The target is chloramphenicol acetyltransferase.

Target sequence: MVVFVHIASFTSITGGGEFLMEDFTGLSSGVRVFTGNEDYSGTYLTNPTVPSPYRIPTRSFVQIKKHAIVGANVVILPGVEIGEGAVIGANSLVTKNCKPWTVYFGSPAKAIKRRPSENILALENTLKAKVYDSMGNYIAKEKWS

Starting binder: SDRVRFLGAEAFPFGGVDLNREAILNDPDPTLPVEIDDPDVTAEAELLERTADRVVFRLTITDADGEVSTVDLEFER

Predicted complex (target, then binder):
């Protein structure tokens, strides 16, 4: 069965902001996605038990673009886009946007090499020819060859 | 487009989730296939919206301490 979005066990999304996953993306086990921050400046009190106006958290976002892969136990900070086809090595801390088709690793994560896209995009097109009919209508999965 | 949105999550432990966006959008009676790997945690899904281009579920999680949280999952064509 074709799976477009995968989130493995023990992975969490927190912070109250928006999290987006595009098709053909996956989060491995133990990933921590943070979509919001407490105020680190020392101006406000923090944590969810503190009422407004003594606490002023910010809501942000995280986006996982098509074909991106996030390795086990990766931490993603708020405001980050993981570019199309990017790979994040296990145990990395992602603090900034990741470029498309690029492999990142470390804490903080840094680009370490390119990831070829051509075959992946060709395979996607082949798969889509099985998932949609000639009119562009989605075919129920029991009819896929 | 081509995405699943998770809105409002404060802490959302997954037991493993595989989402087929097109299957959900094209199912006349869609369900949310979410599993929780903790027997003391429950999750219930409510269908909030179903149109030709959009399906929205509200997932309500009750943790082992009885604390309730929600997240909305939006599937868009």
């Amino acid at each position: 069965m074709v799976v477009f979005v995968h989130i493995a066990s023990f992975t969490s999304i927190t912070g109250g902001g928006e999290f987006l996953m595009e098709d053909f993306t996956g989060l491995s086990s133990g990933v921590r996605v943070f979509t919001g921050n407490e105020d680190y400046s020392g101006t406000y009190l923090t944590n969810p038990t503190v009422p407004s106006p003594y606490r002023i958290p910010t809501r942000s976002f995280v986006q996982i673009k098509k074909h991106a892969i996030v390795g086990a136990n990766v931490v993603i900070l708020p405001g980050v886009e993981i570019g199309e086809g990017a790979v994040i090595g296990a145990n990395s801390l992602v603090t900034k946007n990741c470029k498309p088709w690029t492999v990142y690793f470390g804490s903080p994560a840094k680009a370490i090499k390119r990831r070829p896209s051509e075959n992946i995009l060709a395979l996607e097109n082949t798969l889509k020819a099985k998932v949609y009919d000639s009119m562009g209508n989605y075919i129920a999965k029991e009819k896929w060859s | 487009s081509d995405r699943v949105r998770f809105l409002g999550a404060e802490a959302f432990p997954f037991g493993g989730v595989d989402l087929n966006r097109e299957a959900i959008l094209n199912d006349p009676d869609p369900t949310l296939p979410v599993e929780i790997d903790d027997p003391d945690v429950t999750a219930e899904a409510e269908l909030l919206e179903r149109t030709a281009d959009r399906v929205v579920f509200r997932l309500t999680i009750t943790d082992a301490d009885g604390e309730v949280s929600t997240v909305d999952l939006e599937f868009e064509r």

All structures here are predicted, and each outcome comes from comparing modelled interfaces, not from measurement.

Q: Round 1 makes the changes R5E/F14H/E22F in the starting binder, which serves as the reference. What is the effect?

A: The predicted effect is strongly negative. In the reference, binder R5 forms a salt bridge with target E18, binder F14 rests on target I7 and I13, and binder E22 lies against target F4, Y132 and Y138, hydrogen bonding to Y132. The variant cannot be placed reliably, so its contacts are unknown. Charge reversal, a more polar ring and a lost hydrogen bond are all plausible costs.

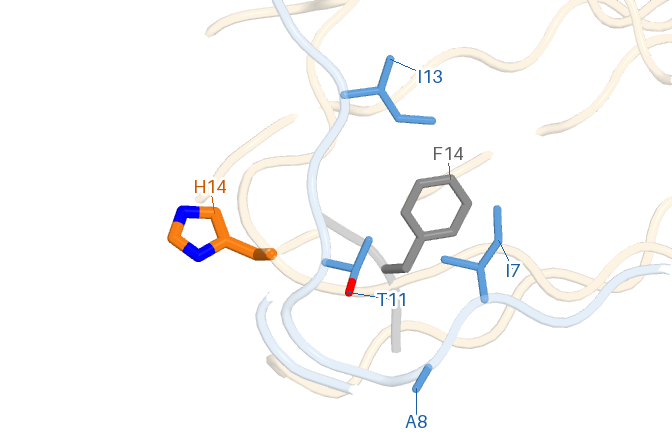
F14H overlaid on the reference pose near target I7, T11 and I13, with the old side chain gray, the new one orange and target residues blue. Only one of the repeated predictions is pictured each time, with dashes for its possible hydrogen bonds; some don't hold up in repeat predictions, and the text doesn't count them.

Q: How does the binder fare with D2K/F6D/G15L?

A: It underperforms badly in silico, with no dependable binding mode. D2K should relieve repulsion from target D23, but F6D puts a charge where a ring sat among target I7, I13, F19 and M21, probably a poor trade in so hydrophobic a patch. G15L also adds bulk to a loop whose backbone hydrogen bonds to target S9.

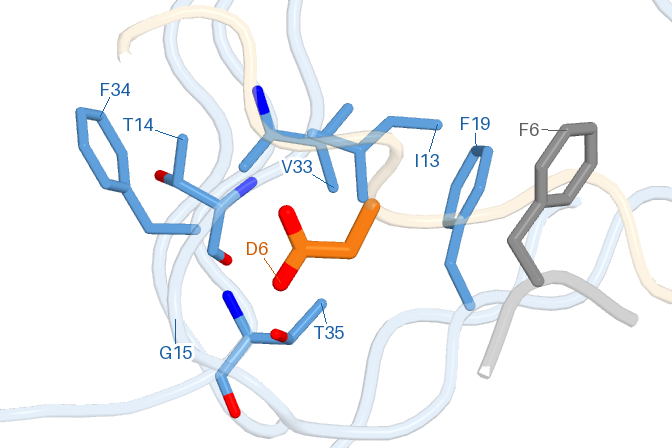
F6D overlaid on the reference pose, with target I13, F19, V33 and F34.

Q: What follows from V4F/F14I/E22D?

A: The set is predicted to be very harmful, and the binder's position becomes uncertain. In the reference, binder V4 pairs with target M21 through the backbone. The other two changes look conservative, but isoleucine may not cover target I7 and I13 as a ring does, and aspartate may fall short of target Y132.

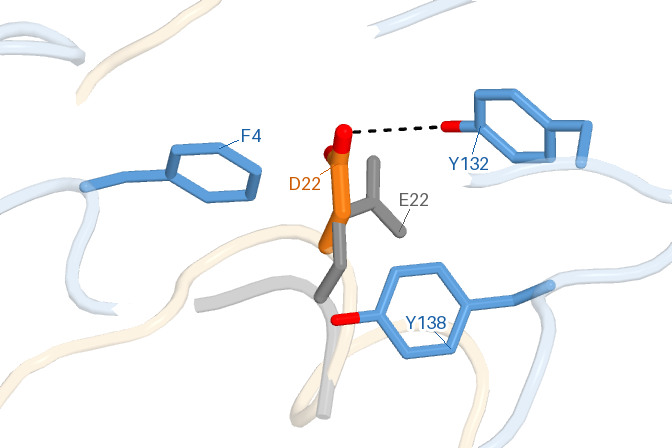
E22D beside target F4, Y132 and Y138.

Q: Round 4 tries E10S/L19Y/E22M. How does it compare with the reference?

A: It underperforms in silico. Binder M22 touches target V2 instead of the aromatic cluster of F4, Y132 and Y138. Binder Y19 reaches target I7 and still pairs with V5, but loses the backbone bond to F4, while binder S10 gives up packing against target G16. New contacts form elsewhere with target M1, V3 and Y138, yet binder F6 and A9 leave target I13, and binder L7 leaves target E18. The gains apparently do not cover the losses.

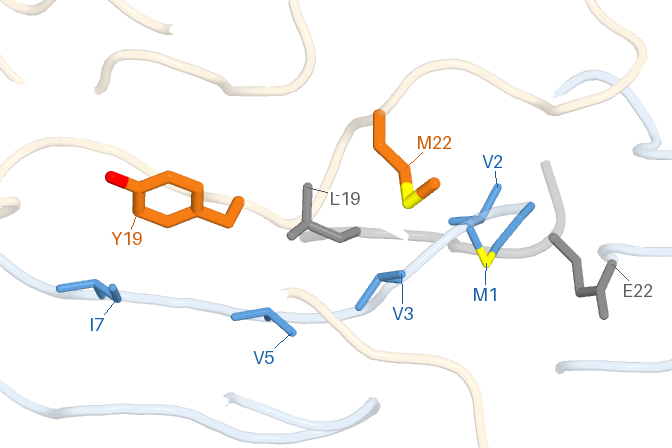
E22M and L19Y near target V2, V5 and I7, with the old binder overlaid on the new pose.

Q: What does D2N/R5P/L19K do?

A: Its predicted effect is large and negative, and no trustworthy complex emerges. Proline cannot keep the salt bridge to target E18 and may distort the binder's first strand. Lysine brings a charge to where binder L19 lay against the nonpolar target V5.

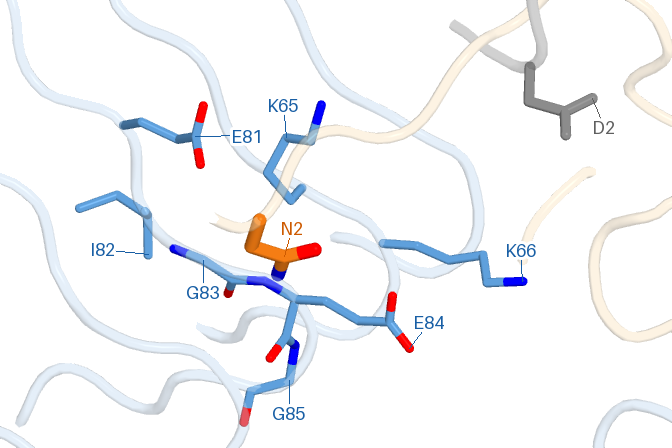
D2N overlaid on the reference pose, with target K65, K66, E81 and E84.

Q: And V4E/A9V/F14L?

A: This variant underperforms by a wide margin in silico, leaving its placement unresolved. Binder A9 and F14 both touch target I13 in the reference, and the A9 backbone bonds to target G15 and G16. Valine might crowd that loop, while leucine offers less surface than phenylalanine. Neither can be separated from the charge added by V4E.

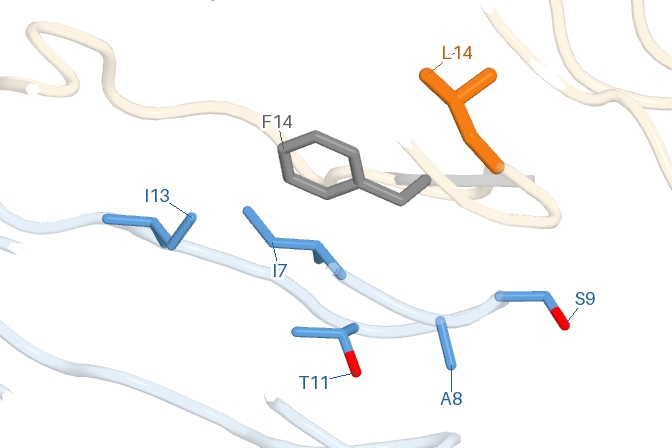
F14L with target I7, S9, T11 and I13.

Q: Round 7 introduces L7Y/E22F/A23R. What is predicted?

A: The changes are predicted to be highly harmful. They enlarge binder L7, which touches target E18, and two helix residues that touch target Y138. No reliable arrangement shows the new contacts, but a ring at binder position 22 cannot reproduce glutamate's hydrogen bond, however suitable its aromatic neighbours look.

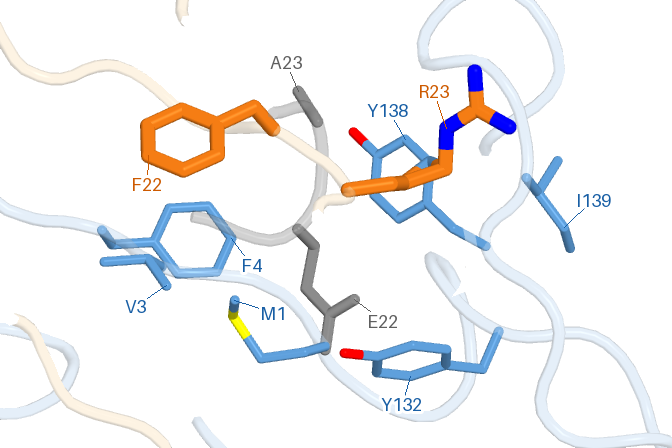
E22F and A23R with target F4, Y132 and Y138.

Q: How does R5Y/F12H/E22W turn out?

A: In silico it falls far below the reference, and its docking is uncertain. Binder F12 only grazes target T11, S12 and I13 beforehand, so the likelier costs are the salt bridge to target E18 and the glutamate that fits against target Y132.

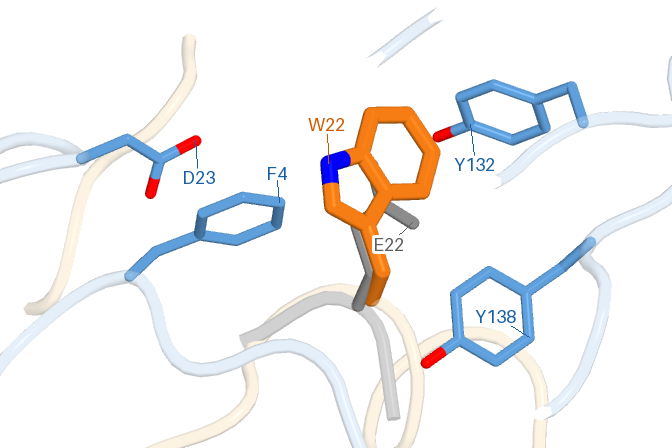
E22W with target F4, D23, Y132 and Y138.

Q: What happens with E10M/F12E/V17N?

A: The predicted effect is sharply negative, with no settled geometry to inspect. In the reference, binder E10 leans on target G16 and binder V17 pairs with target I7. Asparagine favors strands less than valine does and may loosen that pairing, while F12E puts a charge near target I13.

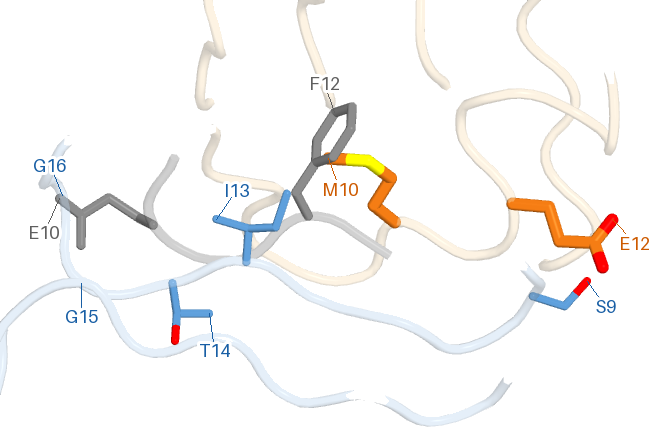
E10M and F12E overlaid on the reference pose, with target I13, T14, G15 and G16.

Q: Round 10 brings V4P/E10L/P13I. Where does it land?

A: It underperforms severely in silico and cannot be positioned with confidence. Binder P13 has little contact to lose, whereas V4 hydrogen bonds to the backbone of target M21. Proline lacks an amide hydrogen and suits strand pairing poorly, making V4P a reasonable suspect.

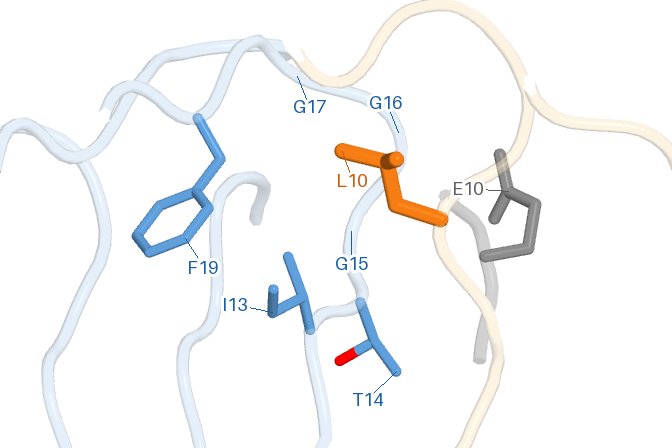
E10L with target I13, G15, G16 and F19.

Q: What is the result of R5Y/F6Y/L19E?

A: The combination is predicted to be very harmful, and the modelled complex is too uncertain to read. The changes remove the charge partner of target E18, add a hydroxyl at the hydrophobic patch around target F19, and put an acid where leucine met target V5. Any of these could contribute.

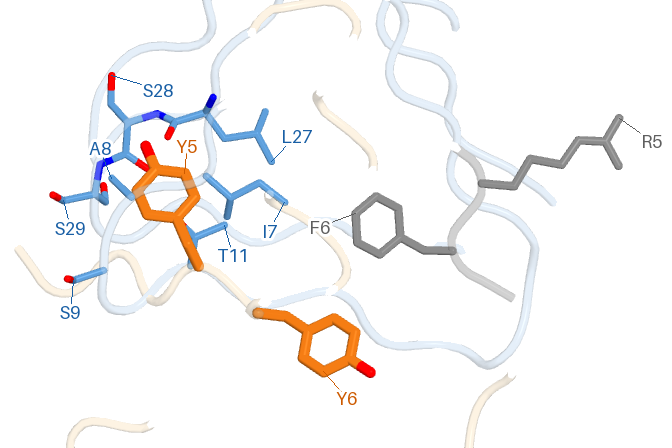
F6Y and R5Y overlaid on the reference pose, with target I7, S9, T11 and L27.

Q: How does L7R/E10Q/G15A compare?

A: It is predicted to be harmless but no better, so the reference stays. Binder R7 keeps the contact with target E18 and adds a salt bridge. Binder Q10 trades packing on target G16 for a backbone bond to I13, and binder A15 loses the hydrogen bond to target S9. These gains and losses may cancel, or each may matter little.

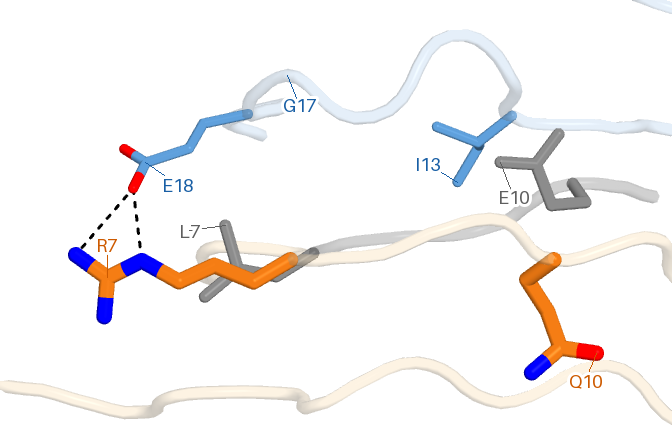
E10Q and L7R near target I13, G17 and E18, with the old binder overlaid on the new pose.

Q: Round 13 tests V17F/E22Y/A23I. What is the effect?

A: The predicted effect is negative. All three side chains grow, one beside target I7 and two beside target Y138. Crowding or loss of glutamate's bond to target Y132 could be responsible, though the variant's placement is too doubtful to tell.

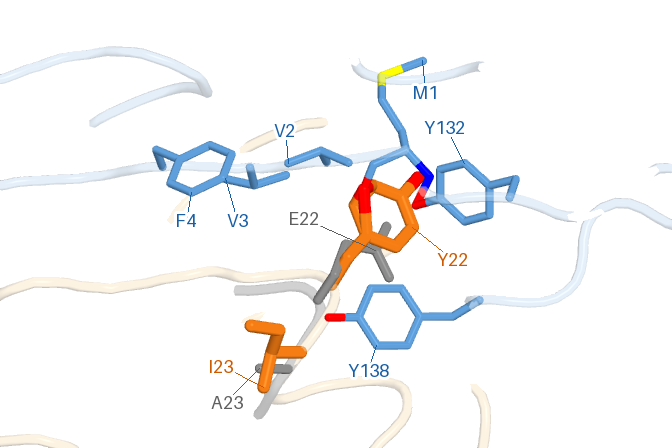
E22Y and A23I with target F4, Y132 and Y138.

Q: What about V4F/G16S/E22F?

A: It underperforms heavily in silico, without a credible docked structure. Binder G16 only brushes target I7, A8 and S9, but its flexibility may serve the loop. V4F and E22F have each appeared in other losing sets, which casts suspicion on both without isolating either.

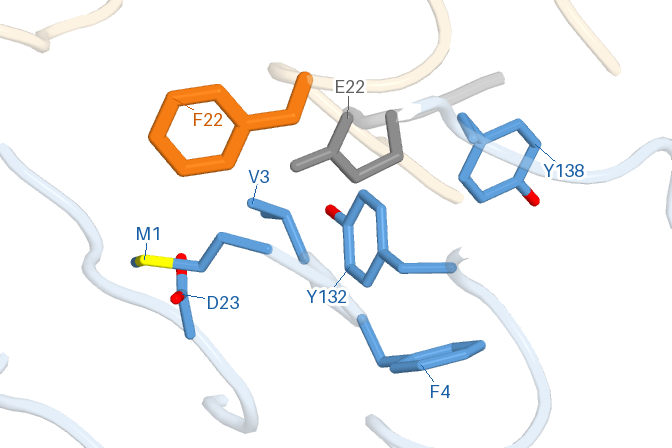
E22F with target V3, F4, Y132 and Y138.

Q: How does the binder respond to R3Q/F6W/N26S?

A: It outperforms the reference by a wide margin in silico and takes its place. Binder W6 keeps the contacts with target I7, I13, F19 and M21, along with the backbone bond to F19. Binder Q3 stays on target L20 but leaves target E22, and binder S26 scarcely reaches target Y138. Elsewhere, binder G8 gains a backbone bond to target G17, and binder D37 settles against target F10. The larger ring plausibly fills the hydrophobic patch better, but the credit belongs to the three changes together.

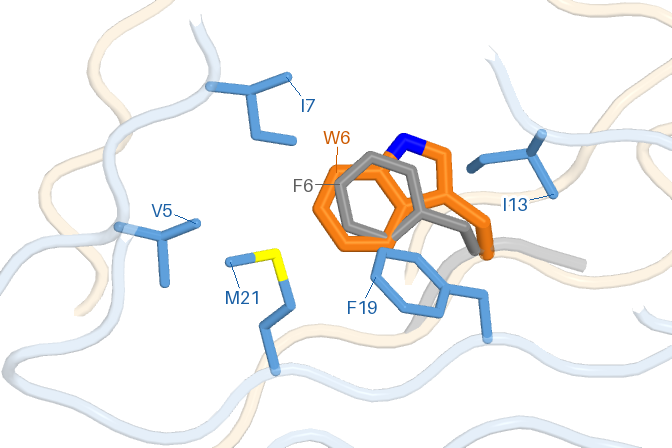
F6W among target V5, I7, I13, F19 and M21.

Q: Round 16 adds A11E/P33D/E49D to this reference. What happens?

A: The predicted effect is strongly negative, and the changes are dropped. Binder position 11 only skims target I13 and T14 before and after, and positions 33 and 49 make no lasting contact. Binder F14 gains a contact with target S12, and binder D2 no longer sits near the like charge of target D23. The contacts do not explain the loss.

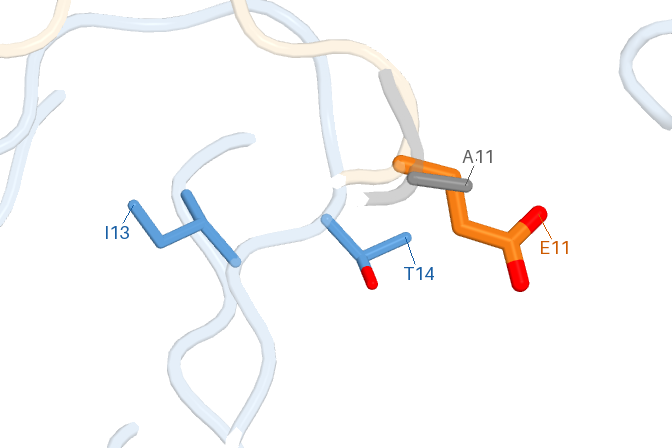
A11E beside target I13 and T14.

Q: What comes of A9K/G15M/G16A?

A: These changes are predicted to be very harmful, leaving no dependable fit. Lysine may be too large for the spot where binder A9 nestles against target I13 and bonds to target G16. Replacing both binder glycines near target S9 may also strain their turn.

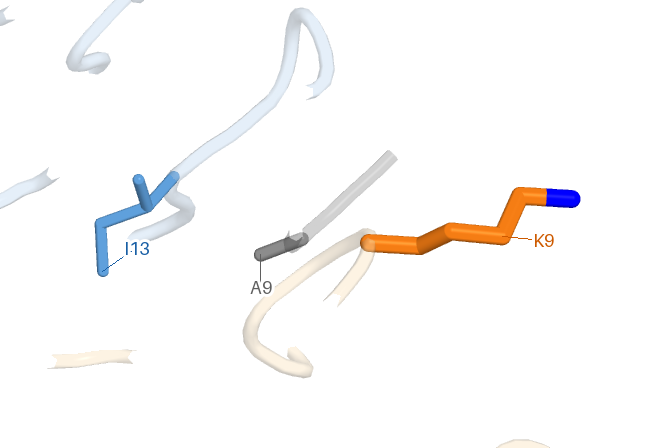
A9K beside target I13.

Q: How does A11E/I36L/A52P fare?

A: The set is predicted to be helpful and becomes the reference. Binder E11 again only skims target I13 and T14, and positions 36 and 52 have no persistent target contact before or after, so the contacts offer no explanation. Because A11E also appears in round 16, its companions probably account for the difference, perhaps through the binder's own fold.

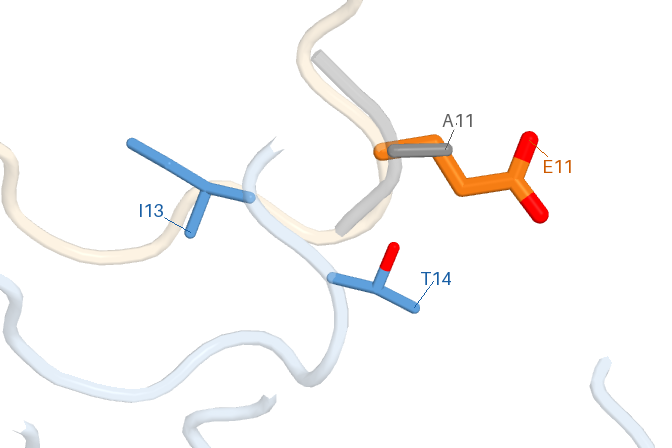
A11E next to target I13 and T14.

The best design carries R3Q/F6W/A11E/N26S/I36L/A52P. It far outperforms the start in silico, and its interface is predicted with confidence.

Final binder: SDQVRWLGAEEFPFGGVDLNREAILSDPDPTLPVELDDPDVTAEAELLERTPDRVVFRLTITDADGEVSTVDLEFER

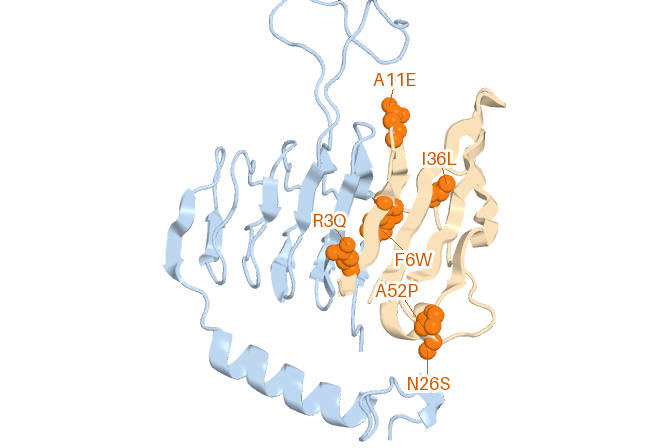
The final complex, with the target pale blue, the binder pale orange and side chains that differ from the start as orange spheres.

The predictions favor a binder that pairs its backbone with the target's strands: binder V4 and W6 with target M21 and F19, binder F12 and F14 with target I13, T11 and F10, and binder V17 and L19 with target I7 and V5. Hydrophobic side chains cover this framework. The best design has tryptophan at binder position 6 against target I7, I13, F19 and M21, phenylalanine at 14, and aliphatic residues at 17 and 19.

Around that core, the favored designs keep binder R5 opposite target E18, binder R21 opposite target D23, and binder E22 hydrogen bonded to target Y132, with small residues at binder positions 9, 15 and 16. Binder positions 3, 7, 10, 11 and 26 accept at least some variation.

The predictions disfavor proline in the first strand, charged or more polar residues at binder positions 6, 14, 17 and 19, aliphatic substitutes for F14, bulk at the small loop positions, and every tested replacement of binder E22. Since all changes come in groups, these preferences for single positions remain inferences.